The target is an NAD(P)H-binding protein from Pseudomonadota, possibly a single domain of it: MKIGVSGASGQLGSAVVQALAKTVAAEKLVAISRTPKTDRTYAGRLGDYDQSETLVAAYQGLDRLLLIPGADLRPGIRSRQMLAAVDAAAQAQVGHVFLLSATGTQREGE

The starting binder is a nanobody: EVQLVESGGGLVQPGGSLRLSCAASGFTFRIYFIAWFRQAPGKEREFVAESLRGRPPKYGASVVGRFTMSRDDSKNTVYLQMNSLRAEDTAVYYCAAGYGGGPVSEFDYWGQGTLVTVSS

Predicted complex (target, then binder):
Amino acid sequence: MKIGVSGASGQLGSAVVQALAKTVAAEKLVAISRTPKTDRTYAGRLGDYDQSETLVAAYQGLDRLLLIPGADLRPGIRSRQMLAAVDAAAQAQVGHVFLLSATGTQREGE
Amino acid sequence: EVQLVESGGGLVQPGGSLRLSCAASGFTFRIYFIAWFRQAPGKEREFVAESLRGRPPKYGASVVGRFTMSRDDSKNTVYLQMNSLRAEDTAVYYCAAGYGGGPVSEFDYWGQGTLVTVSS
């Protein structure tokens, strides 16, 4: 089982990755961002919410995926980015998709 | 269809230098990470260097400051410049590529390896 965190380089994303690393075996964790950081213990993949082809590649082989919105506050941008990510997750056949939103985390992938 | 072929290995004295090459073919934009690993006799593969396409390389603690990874995109080739070589650098050096980086398991494509021997 592999768990991806998309948006992993942001303040919230890096905190989520750190928290998960305390309870999830390192080989099961994949950090995905525009500026991926790699570790001998867990994987980093390139995923840019503005370049959907990177997302489809980055989401390959994931059973669970947490989507963390980017920091771009311009109207409509984060919604567009998250829709692209959900579409990419569907193309990669990710089992369960979780979206962090202003009203809380919502389950996606059904 | 991605193929990686290492070359440039050989015998070198301690303190010497050697440059390894990894010629790549069949690349797609989905393969963003290229790395060097090494394996000494009786030991597990050790991370040496990795580069996300278009980004500065990262190095393993045992080689940082002595090894430099570089690319020539016009020739589809990556290099590992190895300076100040030590006996403990003796190993088979592998070029690897994948969608992600970090653990060995993230690299889907591997070359056959080139032997580097550091000895008097």

The site centres on a target strand running from A43 to L46 and the loop before it. In the binder's CDR3, G101 forms a backbone-to-backbone hydrogen bond with target G44, P103 packs on Y42 and A43, and E106 makes salt bridges with K2 and R45. From the other binder loops, Y32, F33 and L52 together cover target P36, T38 and L46, while E50 hydrogen-bonds to T38.

All structures and effects on binding here come from a prediction model, not from laboratory measurement. Numbering is sequential along each chain. Edits are always to the binder, and each variant is compared with the current lead, initially the starting design.

## Variant 1: F33W, Y99L

Binder F33 packs on target P36 and T38, while Y99 only grazes R45 and L46. The variant ranks about the same, so neither edit is kept. W33 retains both contacts and adds a hydrogen bond to the G44 backbone, which phenylalanine's side chain cannot donate. L99 packs on A57 and Q60, and binder K58 meets T38. These new contacts bring no clear net gain.

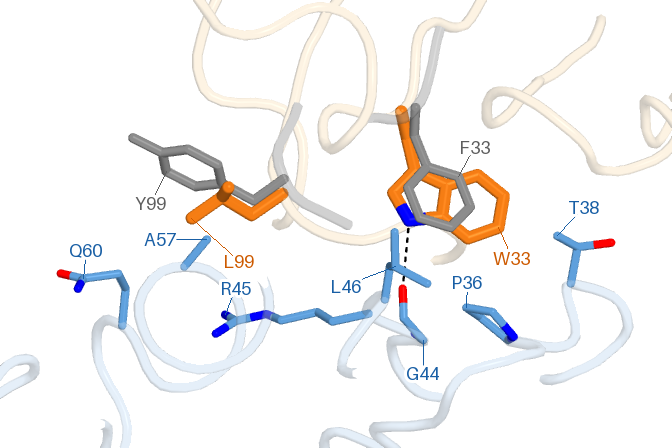
F33W and Y99L near target P36, G44, A57 and Q60, with old side chains gray, new ones orange and target residues blue. Only one of the repeated predictions is pictured each time, with dashes for its possible hydrogen bonds; the text follows the consensus of the predictions, so the two can differ.

## Variant 2: Y99L, D108Q

Y99 again gives up its light touch on target R45 and L46, and D108 has no steady partner. The modelled interaction is essentially unchanged, and the lead stays. L99 settles on A57 and Q60, Q108 stays clear of the target, and binder F47 picks up R40.

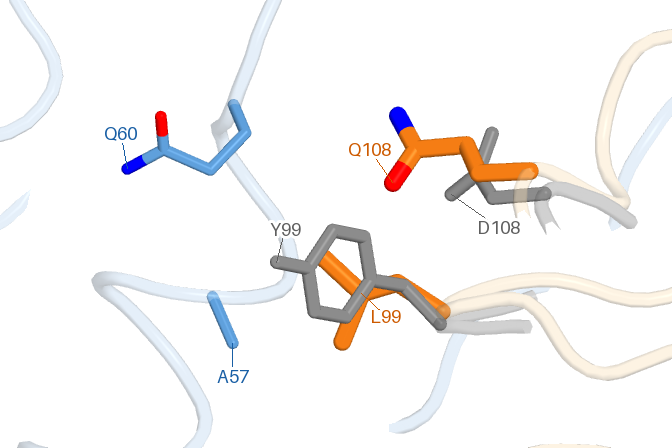
Y99L and D108Q, with target A57 and Q60.

## Variant 3: G100L, G101P, E106P

G100 brushes target G44 and R45, G101 bonds to the G44 backbone, and E106 pairs with K2 and R45. This variant ranks far worse, with no reliable docked structure. Proline lacks both glycine's backbone NH and glutamate's charge, so two polar anchors may fail together.

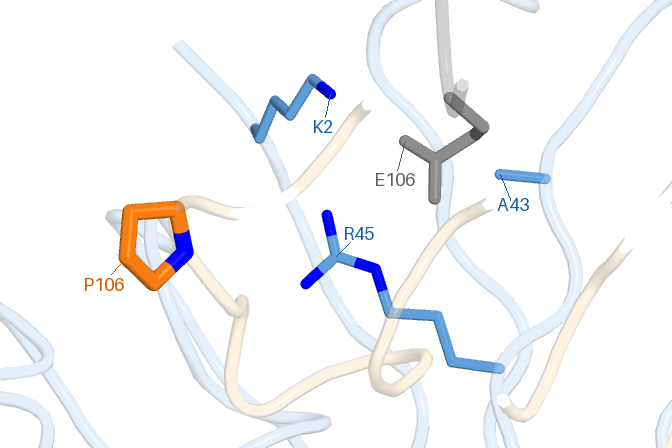
E106P overlaid on the lead's pose, beside target K2, A43 and R45.

## Variant 4: Y99D, G102S, E106L

Y99 lies lightly against target R45 and L46, G102 skims T38, D39 and Y42, and E106 holds its salt bridges. The result is expected to be a much weaker binder, and the model cannot place it confidently. Leucine cannot pair with K2 or R45, a plausible cause, though the other edits may contribute.

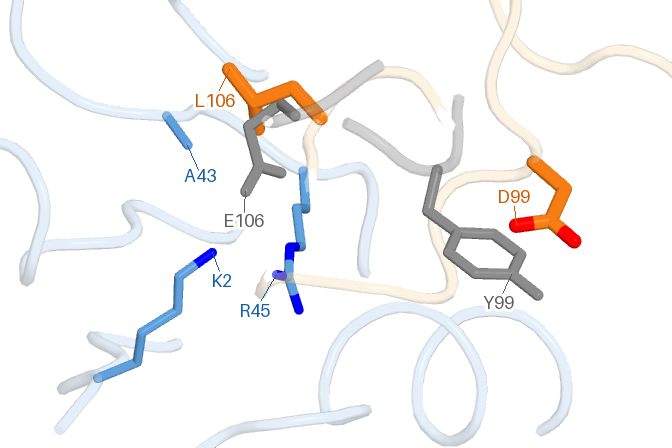
E106L and Y99D overlaid on the lead's pose, with target K2, A43 and R45.

## Variant 5: L52S, G100M

L52 packs on target P36 and L46, and G100 sits at the edge of G44 and R45. The modelled interaction gets much weaker, leaving no dependable pose. Serine offers little nonpolar surface, and methionine may crowd the strand where glycine fits.

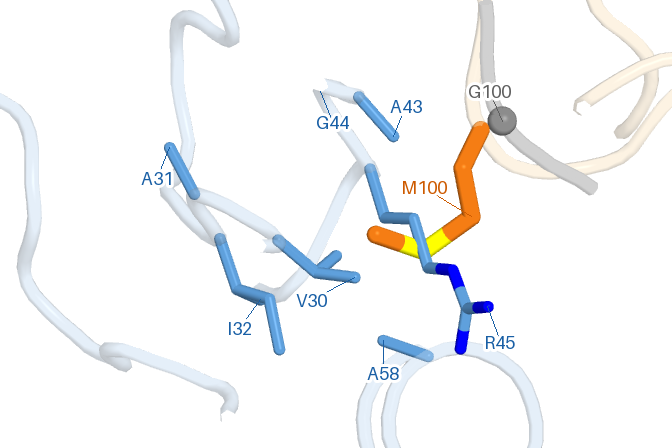
G100M overlaid on the lead's pose, near target A43, G44 and R45.

## Variant 6: F33W, P103S, F107Y

F33 rests on target P36 and T38, P103 rests on Y42 and A43, and F107 has no lasting contact. The ranking is far worse, and the binder's placement becomes uncertain. Since W33 is tolerated in variant 1, suspicion falls mostly on P103S, which removes a ring that both packs and stiffens the loop.

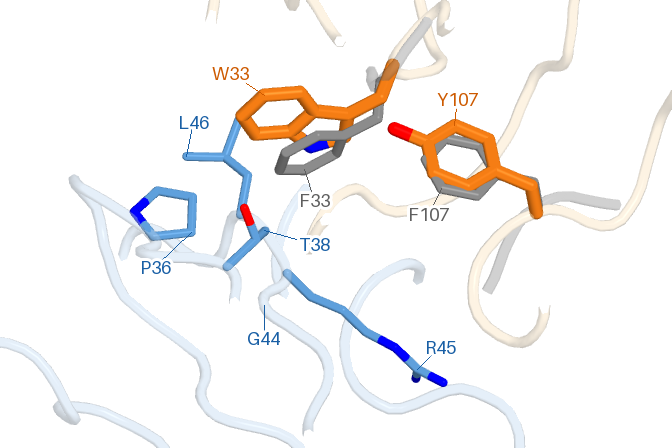
F33W and F107Y overlaid on the lead's pose, with target P36, T38 and G44.

## Variant 7: R55L, E106Q

R55 barely reaches target R34, T35 and P36, whereas E106 engages K2, R45 and A43. A much weaker binder is expected, with no convincing pose. Glutamine has nearly glutamate's shape but no charge, which suggests that charge matters here, although R55L is not ruled out.

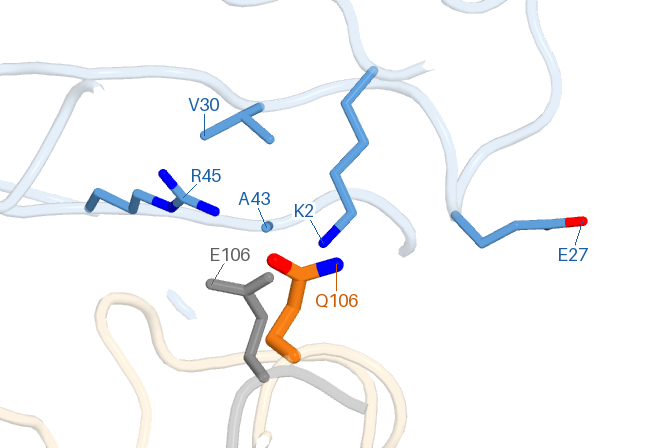
E106Q, with target K2, A43 and R45.

## Variant 8: F33G, G100R

F33 covers target P36 and T38, and G100 just meets G44 and R45. This pair ranks far worse and yields no trustworthy complex. Glycine strips away the aromatic packing, while arginine brings bulk and positive charge close to R45. Either could be responsible.

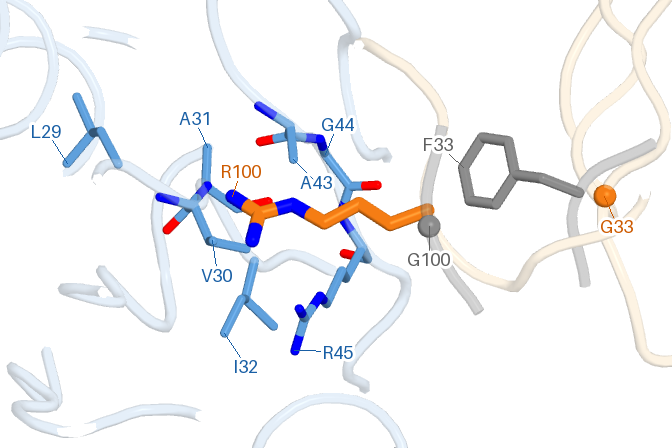
G100R and F33G overlaid on the lead's pose, with target A43, G44 and R45.

## Variant 9: F33W, R55Q, F107Y

F33 packs on target P36 and T38, R55 grazes R34 through P36, and F107 lacks a steady contact. The modelled interaction gets stronger, and all three edits enter the current lead.

W33 packs on P36 and G44 and hydrogen-bonds to the G44 backbone. Q55 bonds to the P36 backbone, while Y107 stays unengaged. Elsewhere, binder I31 meets L46, F47 packs on R40, and E50 forms a salt bridge with R40. The added polar contacts may explain the gain, but no edit is isolated. Because W33 and Y107 also appear in variant 6, P103S now looks still more suspect there.

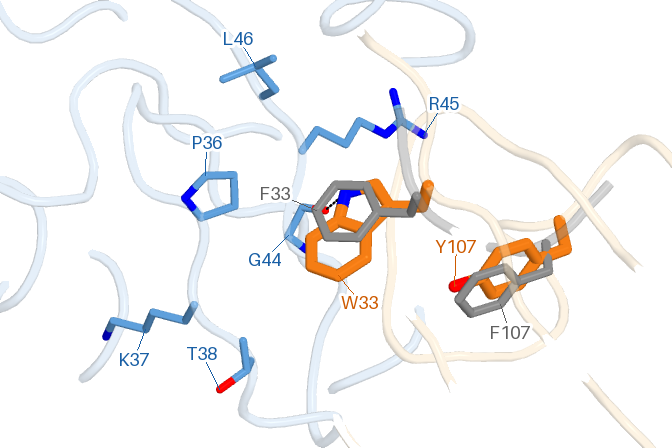
F33W and F107Y, with target P36, T38 and G44.

## Variant 10: I31T, Y99F

In the current lead, I31 packs on target L46, and Y99 lies on A57 and Q60. The variant ranks worse. F99 keeps the same partners, but T31 only skims L46 and T54. Reduced packing from the smaller, more polar threonine is a likely reason, though losing the tyrosine hydroxyl could also matter.

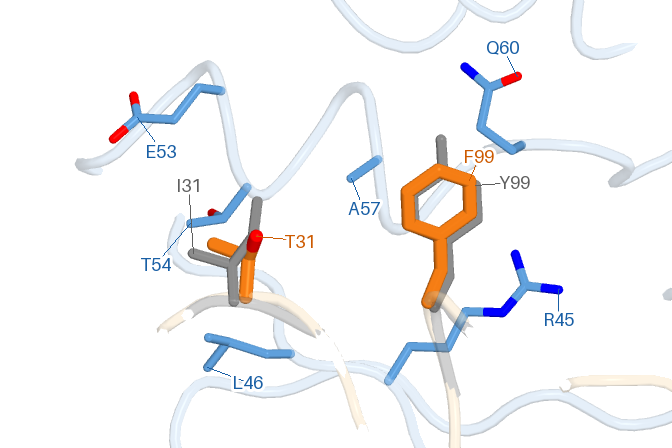
Y99F and I31T, with target L46, T54, A57 and Q60.

## Variant 11: I34M, Q55R, E106D

I34 has no steady target contact, Q55 bonds to the P36 backbone, and E106 bridges to K2 and R45. The modelled interaction becomes much weaker. Yet D106 keeps both salt bridges, R55 keeps the hydrogen bond and packs on T35 and P36, and binder Y99 gains R45. M34 remains out of contact. The contacts do not explain the drop; the shorter aspartate might strain CDR3, or M34 might disturb the binder's core.

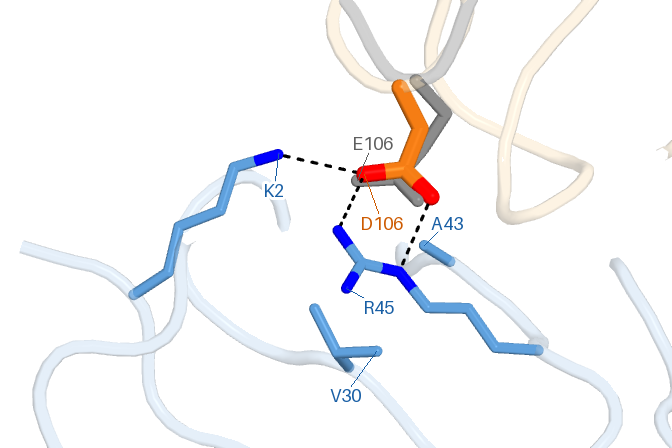
E106D, with target K2, A43 and R45.

## Variant 12: R53I, Y99L, D108Q

Neither R53 nor D108 steadily touches the target, and Y99 packs on A57 and Q60. This combination ranks better and becomes the current lead. L99 keeps those partners, I53 and Q108 gain none, and binder I31 and K58 lose their packing on L46 and T38, respectively. Nothing in these contacts accounts for the improvement. Y99L with D108Q is neutral in variant 2, which hints at R53I, but the background differs.

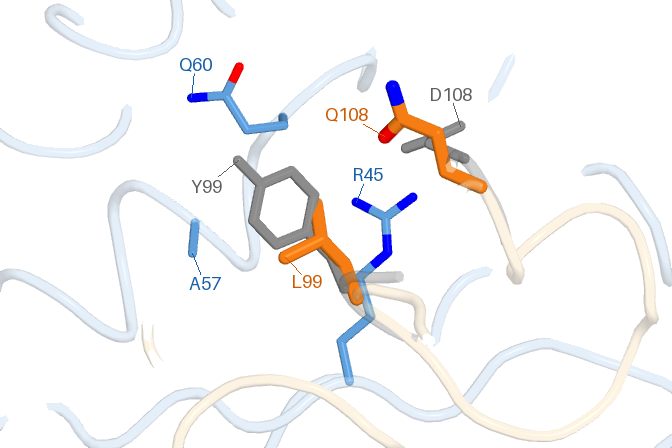
Y99L and D108Q, with target R45, A57 and Q60.

## Variant 13: T28S, I31L, L52I

T28 has no steady partner, I31 now packs on target E53 and T54, and L52 packs on P36. The variant is expected to be a weaker binder. S28 stays unengaged, L31 only brushes E53, T54 and A57, and I52 shifts to L46. Binder W33 and E50 gain contacts with T38, evidently without compensating. Leucine and isoleucine differ only in branching, so shape may matter at these positions.

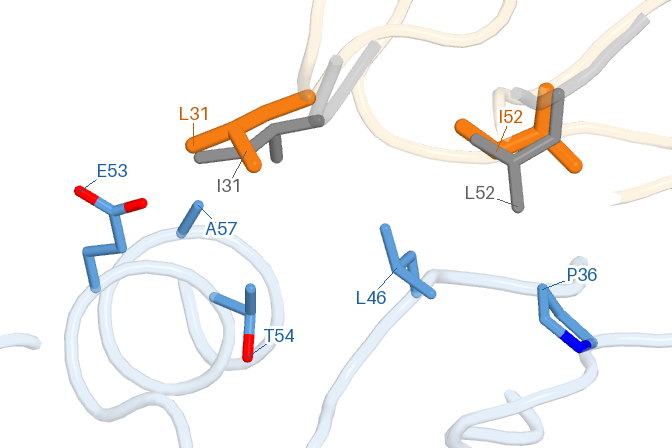
I31L and L52I, with target P36, L46, E53 and T54.

## Variant 14: W33S, G102N, P103E

W33 engages target P36 and G44, G102 hydrogen-bonds through its backbone to R40, and P103 packs on T41, Y42 and A43. The variant ranks far worse, and the model settles on no pose. Two packing rings disappear and a flexible glycine gains a side chain, probably undermining the interface in several places.

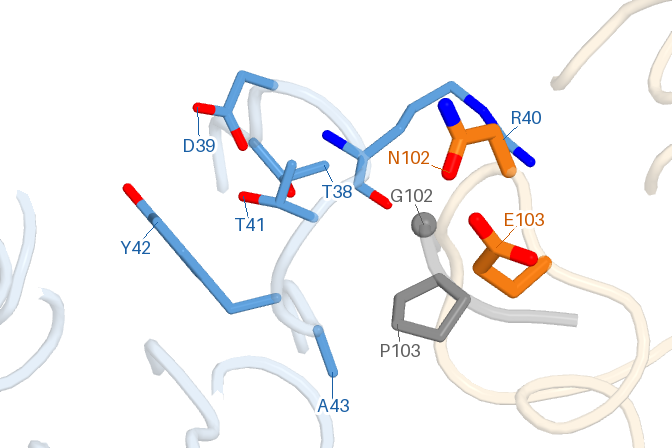
P103E and G102N overlaid on the lead's pose, with target R40, Y42 and A43.

## Variant 15: R30Y, Q55M

R30 hydrogen-bonds to target Q51 and forms a salt bridge with E53, while Q55 now packs on T35. A stronger binder is expected, and both edits join the current lead. Y30 hydrogen-bonds to E53, and M55 packs on both T35 and P36. Methionine's flexible, nonpolar chain may suit the proline ring, though the edits cannot be separated. The salt bridge to E53 appears dispensable.

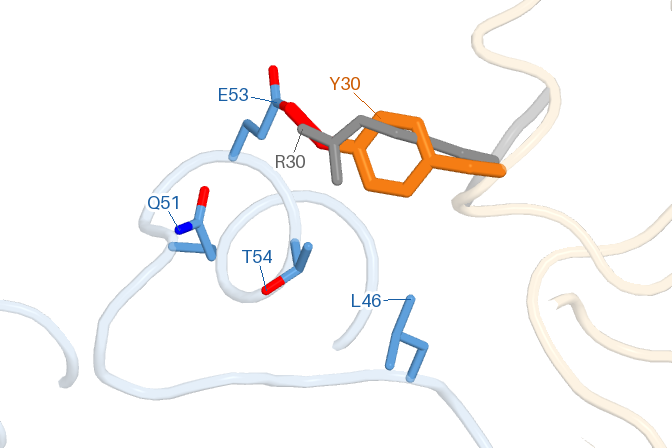
R30Y, with target Q51, E53 and T54.

## Variant 16: L99F, P103S, E106D

L99 packs on target A57 and Q60, P103 packs on Y42 and A43, and E106 pairs with K2 and R45. The modelled interaction weakens sharply, and no pose is reliable. Each substitution has appeared in an earlier unfavorable variant, and the two that alter the contacts around A43 seem the likelier causes.

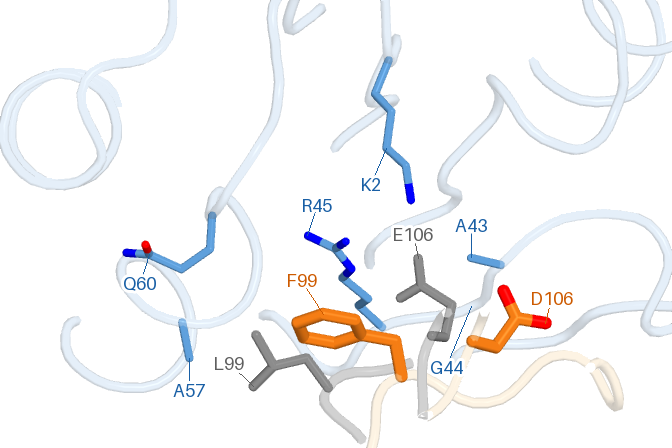
L99F and E106D overlaid on the lead's pose, with target K2, R45, A57 and Q60.

## The final design

The best design overall is variant 15: EVQLVESGGGLVQPGGSLRLSCAASGFTFYIYWIAWFRQAPGKEREFVAESLIGMPPKYGASVVGRFTMSRDDSKNTVYLQMNSLRAEDTAVYYCAAGLGGGPVSEYQYWGQGTLVTVSS

It carries R30Y, F33W, R53I, R55M, Y99L, F107Y and D108Q. It ranks far better than the start, and its interface is predicted with confidence.

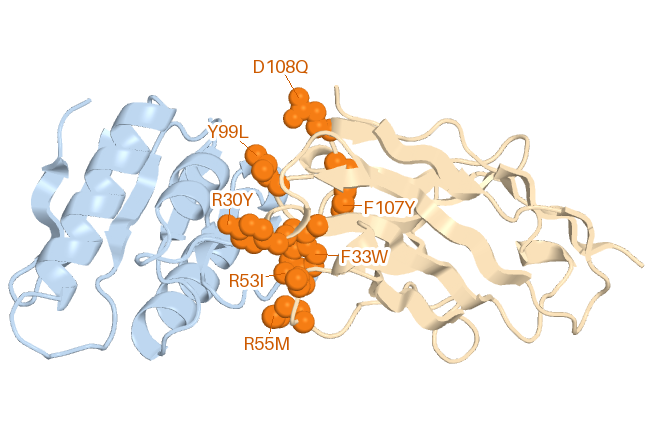
The whole final complex, with the target pale blue, the binder pale orange and side chains that differ from the start as orange spheres.

## What this target wants

The predictions favor a CDR3 that follows the target strand closely: glycines at binder positions 100 to 102, proline at 103 against Y42 and A43, and glutamate at 106 between K2 and R45. Every variant altering these positions ranks far worse, although each also carries other edits.

Around that core, the favored design uses W33 to cover target P36 and bond to the G44 backbone, with nonpolar L52 and M55 also on P36. Binder F47, E50 and K58 surround target R40, with E50 supplying the opposite charge. On the target helix, Y30 hydrogen-bonds to E53, I31 packs on E53 and T54, and L99 rests on A57.

The predictions argue against adding side chains to the glycine run, replacing P103, neutralizing or shortening E106, and shrinking positions 33 or 52. Even conservative swaps at 31 deserve caution.